The target is a PadR family transcriptional regulator from Archaea: MSGTRPIKFRILEILLDGKEYWNYEIVSKIQEEYGMNSAYGRDSINFDIIELASGGMLKDVEQKIDEEGIYKKEFLLHKYVITDFGRSRGSDACLRNL

The starting antibody Fv, numbered sequentially along each chain: VH: QVQLQQSGDDLVKPGASVKLSCKASGYDFLNYRIDWIKQRPGQGLEWIGRILANIREAYYNEIFKGKATLTVDISSSTAYIQLSSLSSEDSAVYFCARFDFLFSRNDYWGQGTSVTVSS VL: DIQMTQSPASLSASVGETVTITCRTSGDVYGELAWYQQKQGKSPQLLVYNANNLADGVPSRFSGSGSVTQYTLKISSLQPEDFGNYYCQHLFFPPLTFGGGTKVEIK

Modelled complex:
Amino acid sequence: MSGTRPIKFRILEILLDGKEYWNYEIVSKIQEEYGMNSAYGRDSINFDIIELASGGMLKDVEQKIDEEGIYKKEFLLHKYVITDFGRSRGSDACLRNL
Amino acid sequence: QVQLQQSGDDLVKPGASVKLSCKASGYDFLNYRIDWIKQRPGQGLEWIGRILANIREAYYNEIFKGKATLTVDISSSTAYIQLSSLSSEDSAVYFCARFDFLFSRNDYWGQGTSVTVSS
Amino acid sequence: DIQMTQSPASLSASVGETVTITCRTSGDVYGELAWYQQKQGKSPQLLVYNANNLADGVPSRFSGSGSVTQYTLKISSLQPEDFGNYYCQHLFFPPLTFGGGTKVEIK
């Protein structure tokens, strides 16, 4: 793990630009960066995203059914944006863990 | 100052239920989680489960499903664990701990509540 | 479920010595591993989070390291107040299991 950020810090870092991202976009990027290419890895990253949103650091701004199976066919996809709280904590966390 | 104050120790009969409390202060209760951890005398720590105060949802270690029920009262910033169908295996100290999901740590712990199940 | 194997189960050391406690995980926890100290009759206290970050107020003689499935807590220059039990915990994905613990006794 030389120089690799904790996954939760990296999730917030990805969203620090203030843009909206679908859960599968965030998951895909983390899978590539961390080598977590299994279904278990995928689900673990999505769990972290949901927990950050439940903690008020991300906001769920749009939903749609995964008709094409981009992530999990027939599941609800979620689009997220960082909140002011998430931005504050994420900036501090990312700086401290360098 | 972050503080988790747990309810007093209990002596209970087998088959009964008990509800333990954990009152949080010194932080925004909705922005953190509460974990519950069991420790039997002279033994190690067992993670029971976690409750998300802002949405009142809990998830559990599979071995505690049906034994433990986690709830919260947001207005009083208090978390609860209810233990049902008590047996001698449930005699333990029960800790609540604040979970900081971003930093992946239980940074503040309550003082623990001892539950003794005796016939 | 990720299993946690902590070793040694107990150790005895003199003040000033360096001791090392190891935690092995049955699967990759991606550095989401914490260490706690518990004195007799007290609540656990956080020492290290994310494998190698010291919690606020923890003396610098404590350090954490490791990755993937093997993690280490090192106590340099052991002090009398370091007597107690030490536990690792992974916080990657539920259940968030603890290691079996290590009892540190000072001679």
């Amino acid at each position: 793990m030389s120089g690799t950020r904790p996954i939760k810090f990296r999730i917030l870092e990805i969203l620090l630009d203030g843009k909206e991202y679908w859960n599968y976009e965030i998951v895909s990027k983390i899978q590539e960066e961390y080598g977590m290419n299994s279904a278990y890895g995928r689900d673990s990253i999505n769990f972290d995203i949901i927990e950050l949103a439940s903690g008020g650091m991300l906001k769920d701004v749009e939903q749609k059914i995964d008709e094409e199976g981009i992530y999990k066919k027939e599941f609800l996809l979620h689009k997220y944006v960082i909140t002011d709280f998430g931005r504050s904590r994420g900036s501090d966390a990312c700086l401290r863990n360098l | 100052q972050v503080q988790l104050q747990q309810s007093g120790d209990d002596l209970v009969k087998p088959g009964a239920s008990v509800k333990l409390s954990c009152k949080a202060s010194g932080y925004d209760f909705l922005n953190y989680r509460i974990d519950w951890i069991k420790q039997r005398p002279g033994q190690g720590l067992e993670w029971i489960g976690r409750i998300l105060a802002n949405i009142r949802e809990a998830y559990y270690n599979e071995i505690f499903k049906g034994k433990a029920t986690l709830t919260v009262d947001i207005s009083s910033s208090t978390a609860y664990i209810q233990l049902s169908s008590l047996s001698s295996e449930d005699s333990a100290v029960y800790f609540c701990a604040r979970f900081d999901f971003l930093f992946s740590r239980n940074d503040y712990w309550g003082q623990g509540t001892s539950v003794t199940v005796s016939s | 479920d990720i299993q946690m194997t902590q070793s040694p189960a107990s150790l005895s050391a003199s003040v000033g010595e360096t001791v090392t406690i190891t935690c092995r995980t049955s699967g990759d926890v991606y550095g989401e591993l914490a260490w706690y100290q518990q004195k007799q009759g007290k609540s656990p206290q956080l020492l290290v989070y994310n494998a190698n970050n010291l919690a606020d107020g923890v003396p610098s003689r404590f350090s954490g390291s490791g990755s993937v499935t093997q993690y280490t807590l090192k106590i340099s220059s052991l002090q009398p107040e370091d007597f107690g039990n030490y536990y690792c915990q992974h916080l990657f994905f539920p259940p968030l299991t603890f290691g079996g613990g290590t009892k540190v006794e000072i001679k």

All structures and binding outcomes here are computed predictions, with no measurements behind them.

## Design 1

The swaps are VH L30T and VL F93G. VH L30 has no stable contact, while VL F93 rests against target Y40, S44 and F47. Predicted binding is better than that of the starting Fv, and this design becomes the parent.

VH T30 grazes target S54, and VL G93 has no lasting contact. VH Y32 now meets target F85 and VL Y49 hydrogen-bonds to target R96, while VL Y30 and N50 lose packing. Shedding the ring may let the Fv settle differently, but neither swap is isolated.

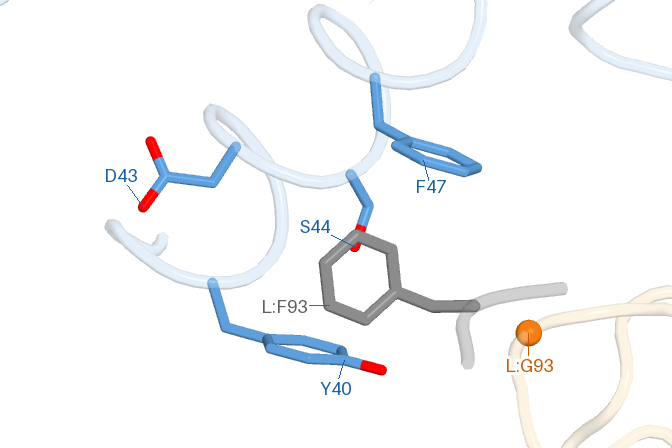
VL F93G beside target Y40, D43, S44 and F47, with the old side chain gray, the new residue orange and the target blue. Throughout, dashed lines are the polar contacts of just the one model drawn; some don't hold up in repeat predictions, and the text doesn't count them.

## Design 2

VH N31R, VH Y59R and VL G31N come together. VH N31 lies against target F85, VH Y59 brushes target E51, and VL G31 has no partner. Predicted affinity goes up, making this the parent.

VH R31 keeps target F85, and VL N31 stays free. VH R59 leans on target F47 and forms a salt bridge with target E51, and VH L52 gains target S54. The added charge pair plausibly contributes.

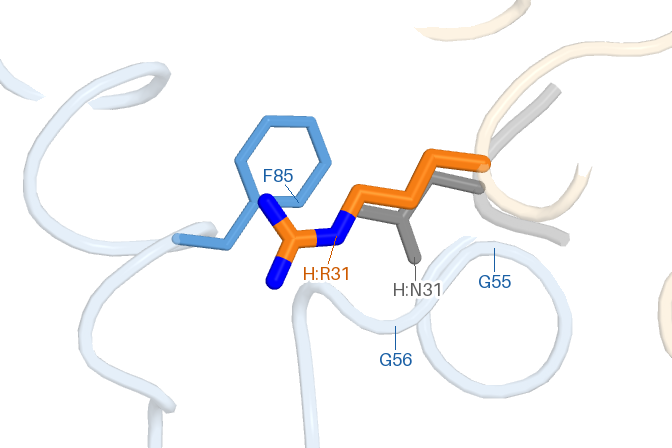
VH N31R with target G55, G56 and F85.

## Design 3

VL Y30H replaces a tyrosine lying against target M36. Modelled affinity hardly moves, and the parent stays. The histidine makes no stable contact and VH R59 slips off target F47, suggesting that neither contact is decisive.

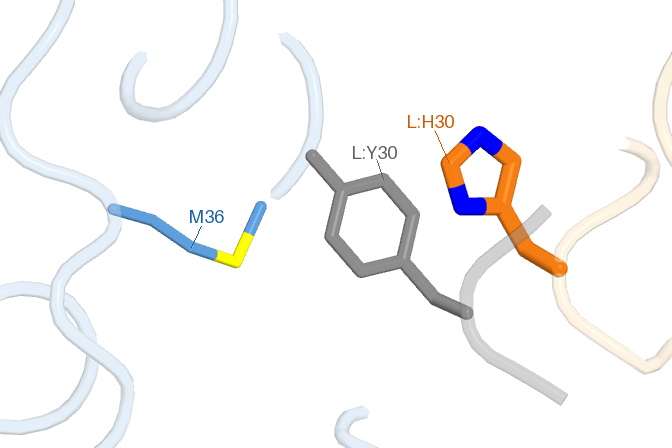
VL Y30H with target M36.

## Design 4

The swaps are VH F101W, VL N50I and VL D56N. In CDR-H3, VH F101 nestles among target K8, D48, E51 and L52, its backbone hydrogen-bonded to that lysine. VL N50 grazes target P6 and F9, and VL D56 pairs with target R96. Predicted affinity turns out far lower, so the parent stands.

VH W101 keeps the same partners and VL I50 packs against target P6, F9 and L98, but VL N56 loses the salt bridge. That loss, or crowding by the larger ring, may outweigh the added packing.

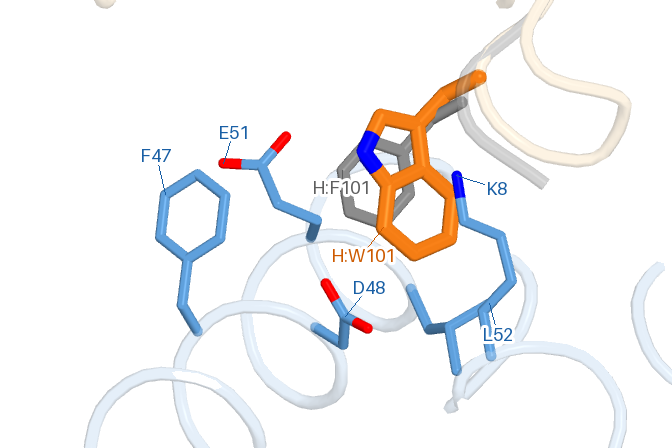
VH F101W among target K8, F47, D48, E51 and L52.

## Design 5

VH F101L alone replaces the ring contacting target K8, D48, E51 and L52. Relative to the parent, it is predicted to disfavor complex formation and is dropped.

Leucine loses target D48 and the backbone hydrogen bond to target K8, although VH R50 gains a salt bridge with target E51. The flat ring probably fills this site and positions the loop better than a branched side chain.

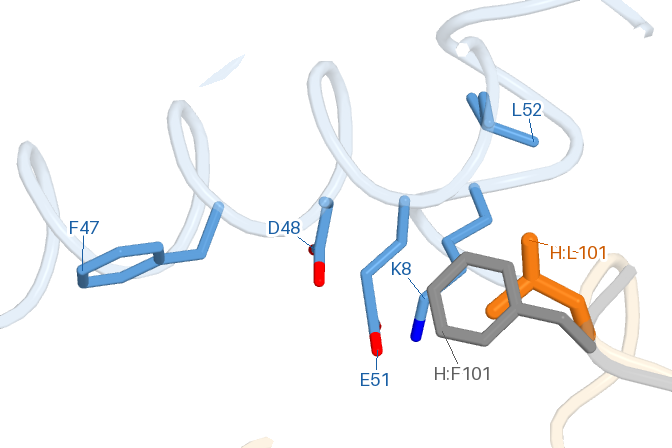
VH F101L among target K8, F47, D48, E51 and L52.

## Design 6

VH R31N and VL F92P join VH F101L. VH R31 touches target F85, VL F92 touches target Y40, and VH F101 occupies its site beside target K8. The variant looks like a far worse binder in the prediction and is discarded.

No reliable pose emerges, so new contacts are unknown. Proline may distort CDR-L3, compounding the leucine's cost.

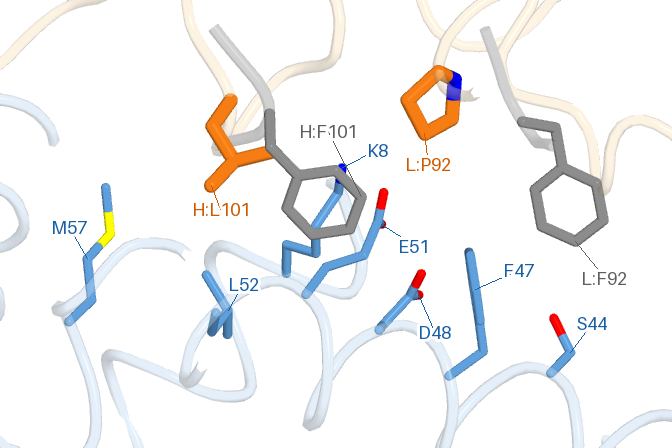
VH F101L and VL F92P with target K8, S44, F47, D48, E51, L52 and M57.

## Design 7

VL F92G removes the CDR-L3 ring resting on target Y40. Computed binding is better than the parent's, and the swap is carried forward.

Glycine makes no lasting contact, so the contacts do not explain the gain. Adjacent glycines at VL 92 and 93 may let the loop relax.

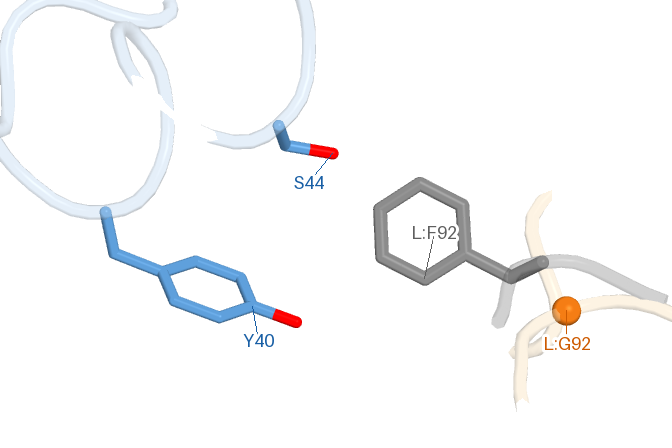
VL F92G with target Y40 and S44.

## Design 8

CDR-H3 takes VH F101W, L102D and S104R. VH F101 and S104 both hydrogen-bond to target K8, while VH L102 sits among target K8, F9, L12, M57 and R89. Predicted affinity goes down sharply, and the parent is kept.

The Fv cannot be placed with confidence. Aspartate in a largely hydrophobic pocket and arginine beside a lysine are both likely liabilities.

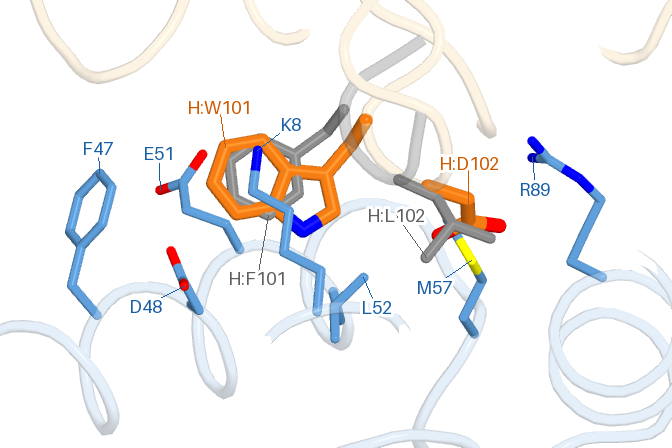
VH F101W and L102D, laid onto the parent's pose, with target K8, F47, D48, E51, L52, M57 and R89.

## Design 9

The swaps are VH N106L and VL E32D. VH N106 has no stable contact, and VL E32 forms a salt bridge with target K8. Modelled affinity moves downward, and neither swap is kept.

In a shifted pose, VL D32 loses the bridge and sits near the like-charged target D48. VH F101 slides from target K8 and D48 toward target S54 and G55. Shorter reach or an altered CDR-H3 shape could be responsible.

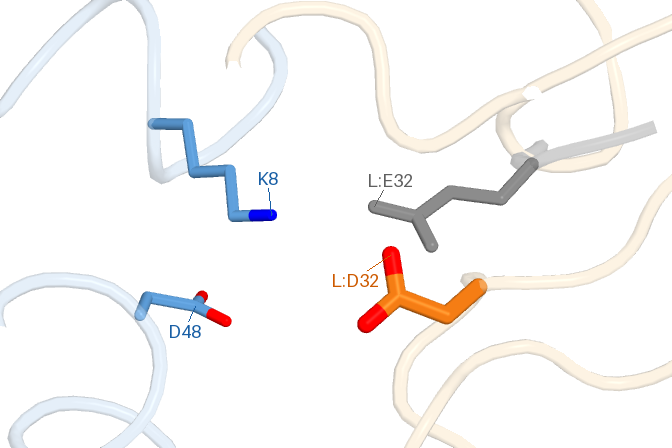
VL E32D with target K8 and D48.

## Design 10

This design combines VH R59E, D100W and L102W. VH R59 engages target F47 and E51, VH D100 pairs with target R89, and VH L102 fills the pocket by target F9. Computed affinity turns out much lower, leaving the parent in place.

The Fv adopts a different pose, with both swapped salt bridges gone and VH W102 against target E51, L52, G55 and M57. Tryptophan may be too large for the original pocket, and target E51 probably repels the new glutamate.

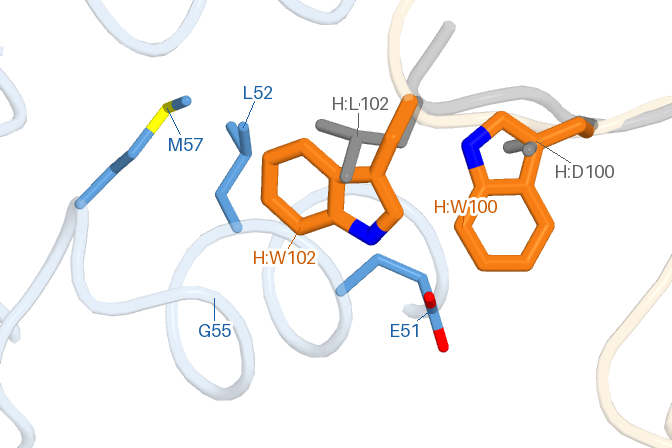
VH L102W and D100W, with the parent laid onto the new pose, beside target E51, L52, G55 and M57.

## Design 11

VL N53T changes a CDR-L2 residue that skims target R96. In the model it seems to leave complex formation unaffected, and it is not adopted. Threonine loses the glancing contact, which apparently matters little.

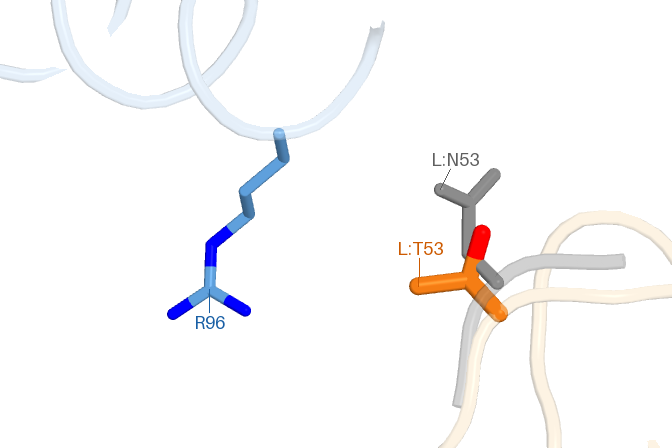
VL N53T with target R96.

## Design 12

The swaps are VH R31Y, VH Y32E and VL N53E. Both VH residues lie against target F85, VH Y32 also hydrogen-bonds to target R89, and VL N53 skims target R96. The modelled variant looks like a much worse binder than the parent and is set aside.

Its pose is too uncertain to interpret. Losing the VH Y32 ring and hydroxyl is one possible cause.

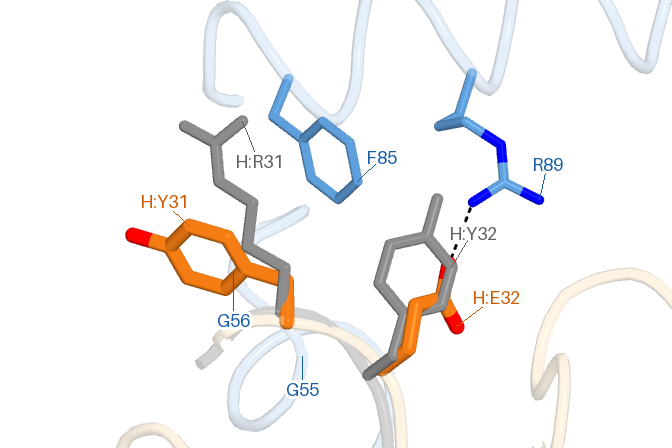
VH R31Y and Y32E with target G55, G56, F85 and R89.

## Design 13

VL Y30H returns, on a parent whose tyrosine has no persistent contact. Predicted binding is on par with that of the parent, which stays. Histidine only brushes target M36, consistent with a peripheral position.

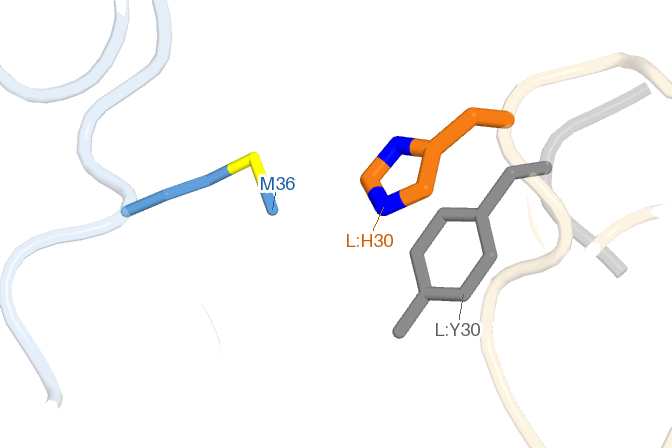
VL Y30H beside target M36.

## Design 14

VH R59Y and VL N52D accompany VH F101L. VH R59 contacts target F47 and E51, VH F101 holds its site at target K8 and D48, and VL N52 is free. Expected affinity goes down, and the parent remains.

The pose shifts, and VL D52 contacts target G3 and hydrogen-bonds to target T4. VH Y59 has no partner, and VH L101 again loses target D48 and the backbone hydrogen bond. The new bonds at the edge apparently cannot offset these central losses.

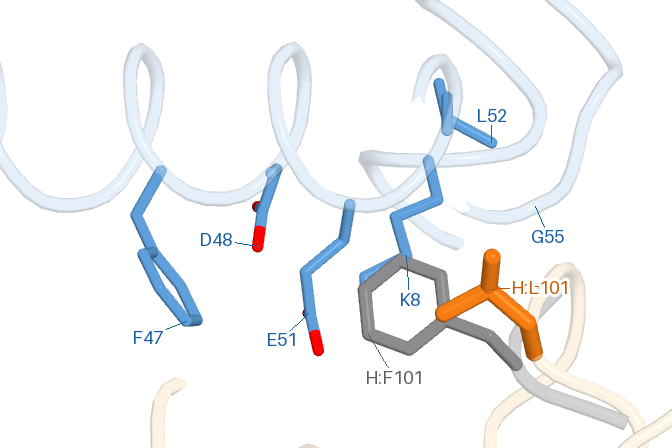
VH F101L with target K8, F47, D48, E51, L52 and G55.

## Design 15

CDR-L1 takes VL Y30H and E32D. VL Y30 is unengaged, and VL E32 pairs with target K8. Predicted affinity barely moves, so the parent is retained.

VL H30 stays free, and VL D32 only grazes the lysine. The salt bridge seems dispensable here, which points to VH N106L, alone or in combination, as the problem in design 9.

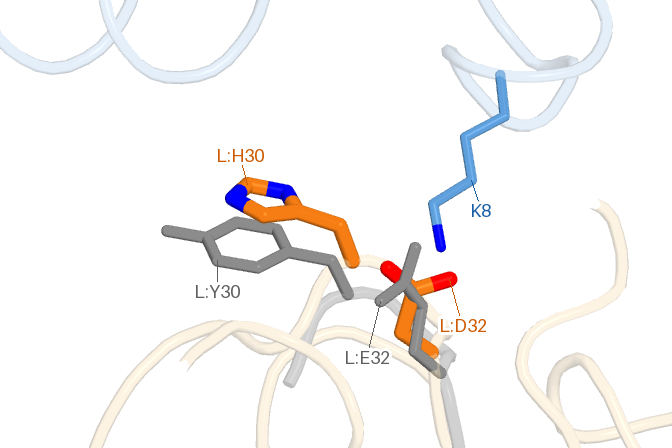
VL E32D and Y30H with target K8.

## Design 16

VH R33N replaces a CDR-H1 arginine that holds target E51 through a salt bridge and a hydrogen bond to its backbone. Predicted affinity turns out far lower, and the swap is dropped.

Asparagine still hydrogen-bonds to target E51, and VH R50 supplies a salt bridge. However, the pose shifts, separating VH L102 from target K8 and VL D56 from target R96. The arginine's reach and double grip probably keep the whole interface aligned.

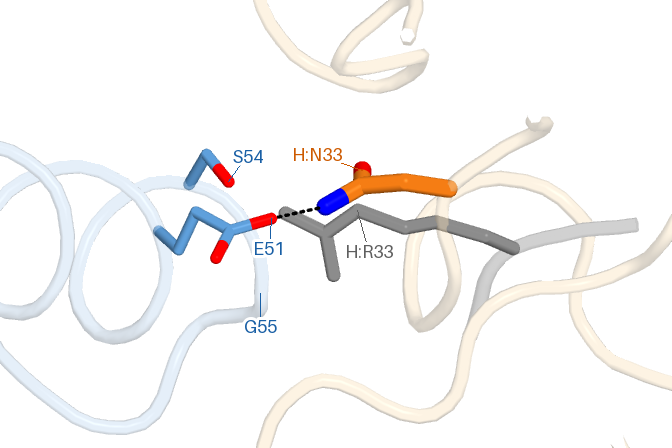
VH R33N with target E51, S54 and G55.

## Final design

Design 7 is the best overall, with a confidently modelled interface and far better predicted binding than the start. It carries VH L30T, N31R and Y59R with VL G31N, F92G and F93G: VH: QVQLQQSGDDLVKPGASVKLSCKASGYDFTRYRIDWIKQRPGQGLEWIGRILANIREARYNEIFKGKATLTVDISSSTAYIQLSSLSSEDSAVYFCARFDFLFSRNDYWGQGTSVTVSS VL: DIQMTQSPASLSASVGETVTITCRTSGDVYNELAWYQQKQGKSPQLLVYNANNLADGVPSRFSGSGSVTQYTLKISSLQPEDFGNYYCQHLGGPPLTFGGGTKVEIK

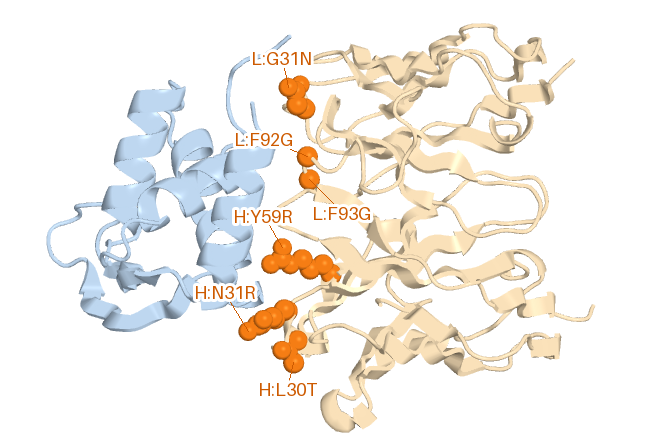
The final complex, with the target pale blue, the binder pale orange and side chains changed from the start as orange spheres.

The predictions favor arginines facing target E51, most clearly at VH 33 and, on evidence from combined swaps, at VH 59. In CDR-H3 they favor phenylalanine at VH 101, with hydrophobic VH L102 and F103 against target F9. Around this core, acidic VH D100 and VL D56 pair with target R89 and R96, VH S104 and VL E32 meet target K8, and aromatic VH Y32 covers target F85.

Glycine appears to suit VL 92 and 93, while VL 30, 32 and 53 can tolerate conservative changes. The clearest swaps to avoid are asparagine at VH 33 and leucine at VH 101. The combined designs also argue against tryptophan at VH 100 to 102, acids at VH 32, 59 or 102, and trading central contacts for peripheral ones.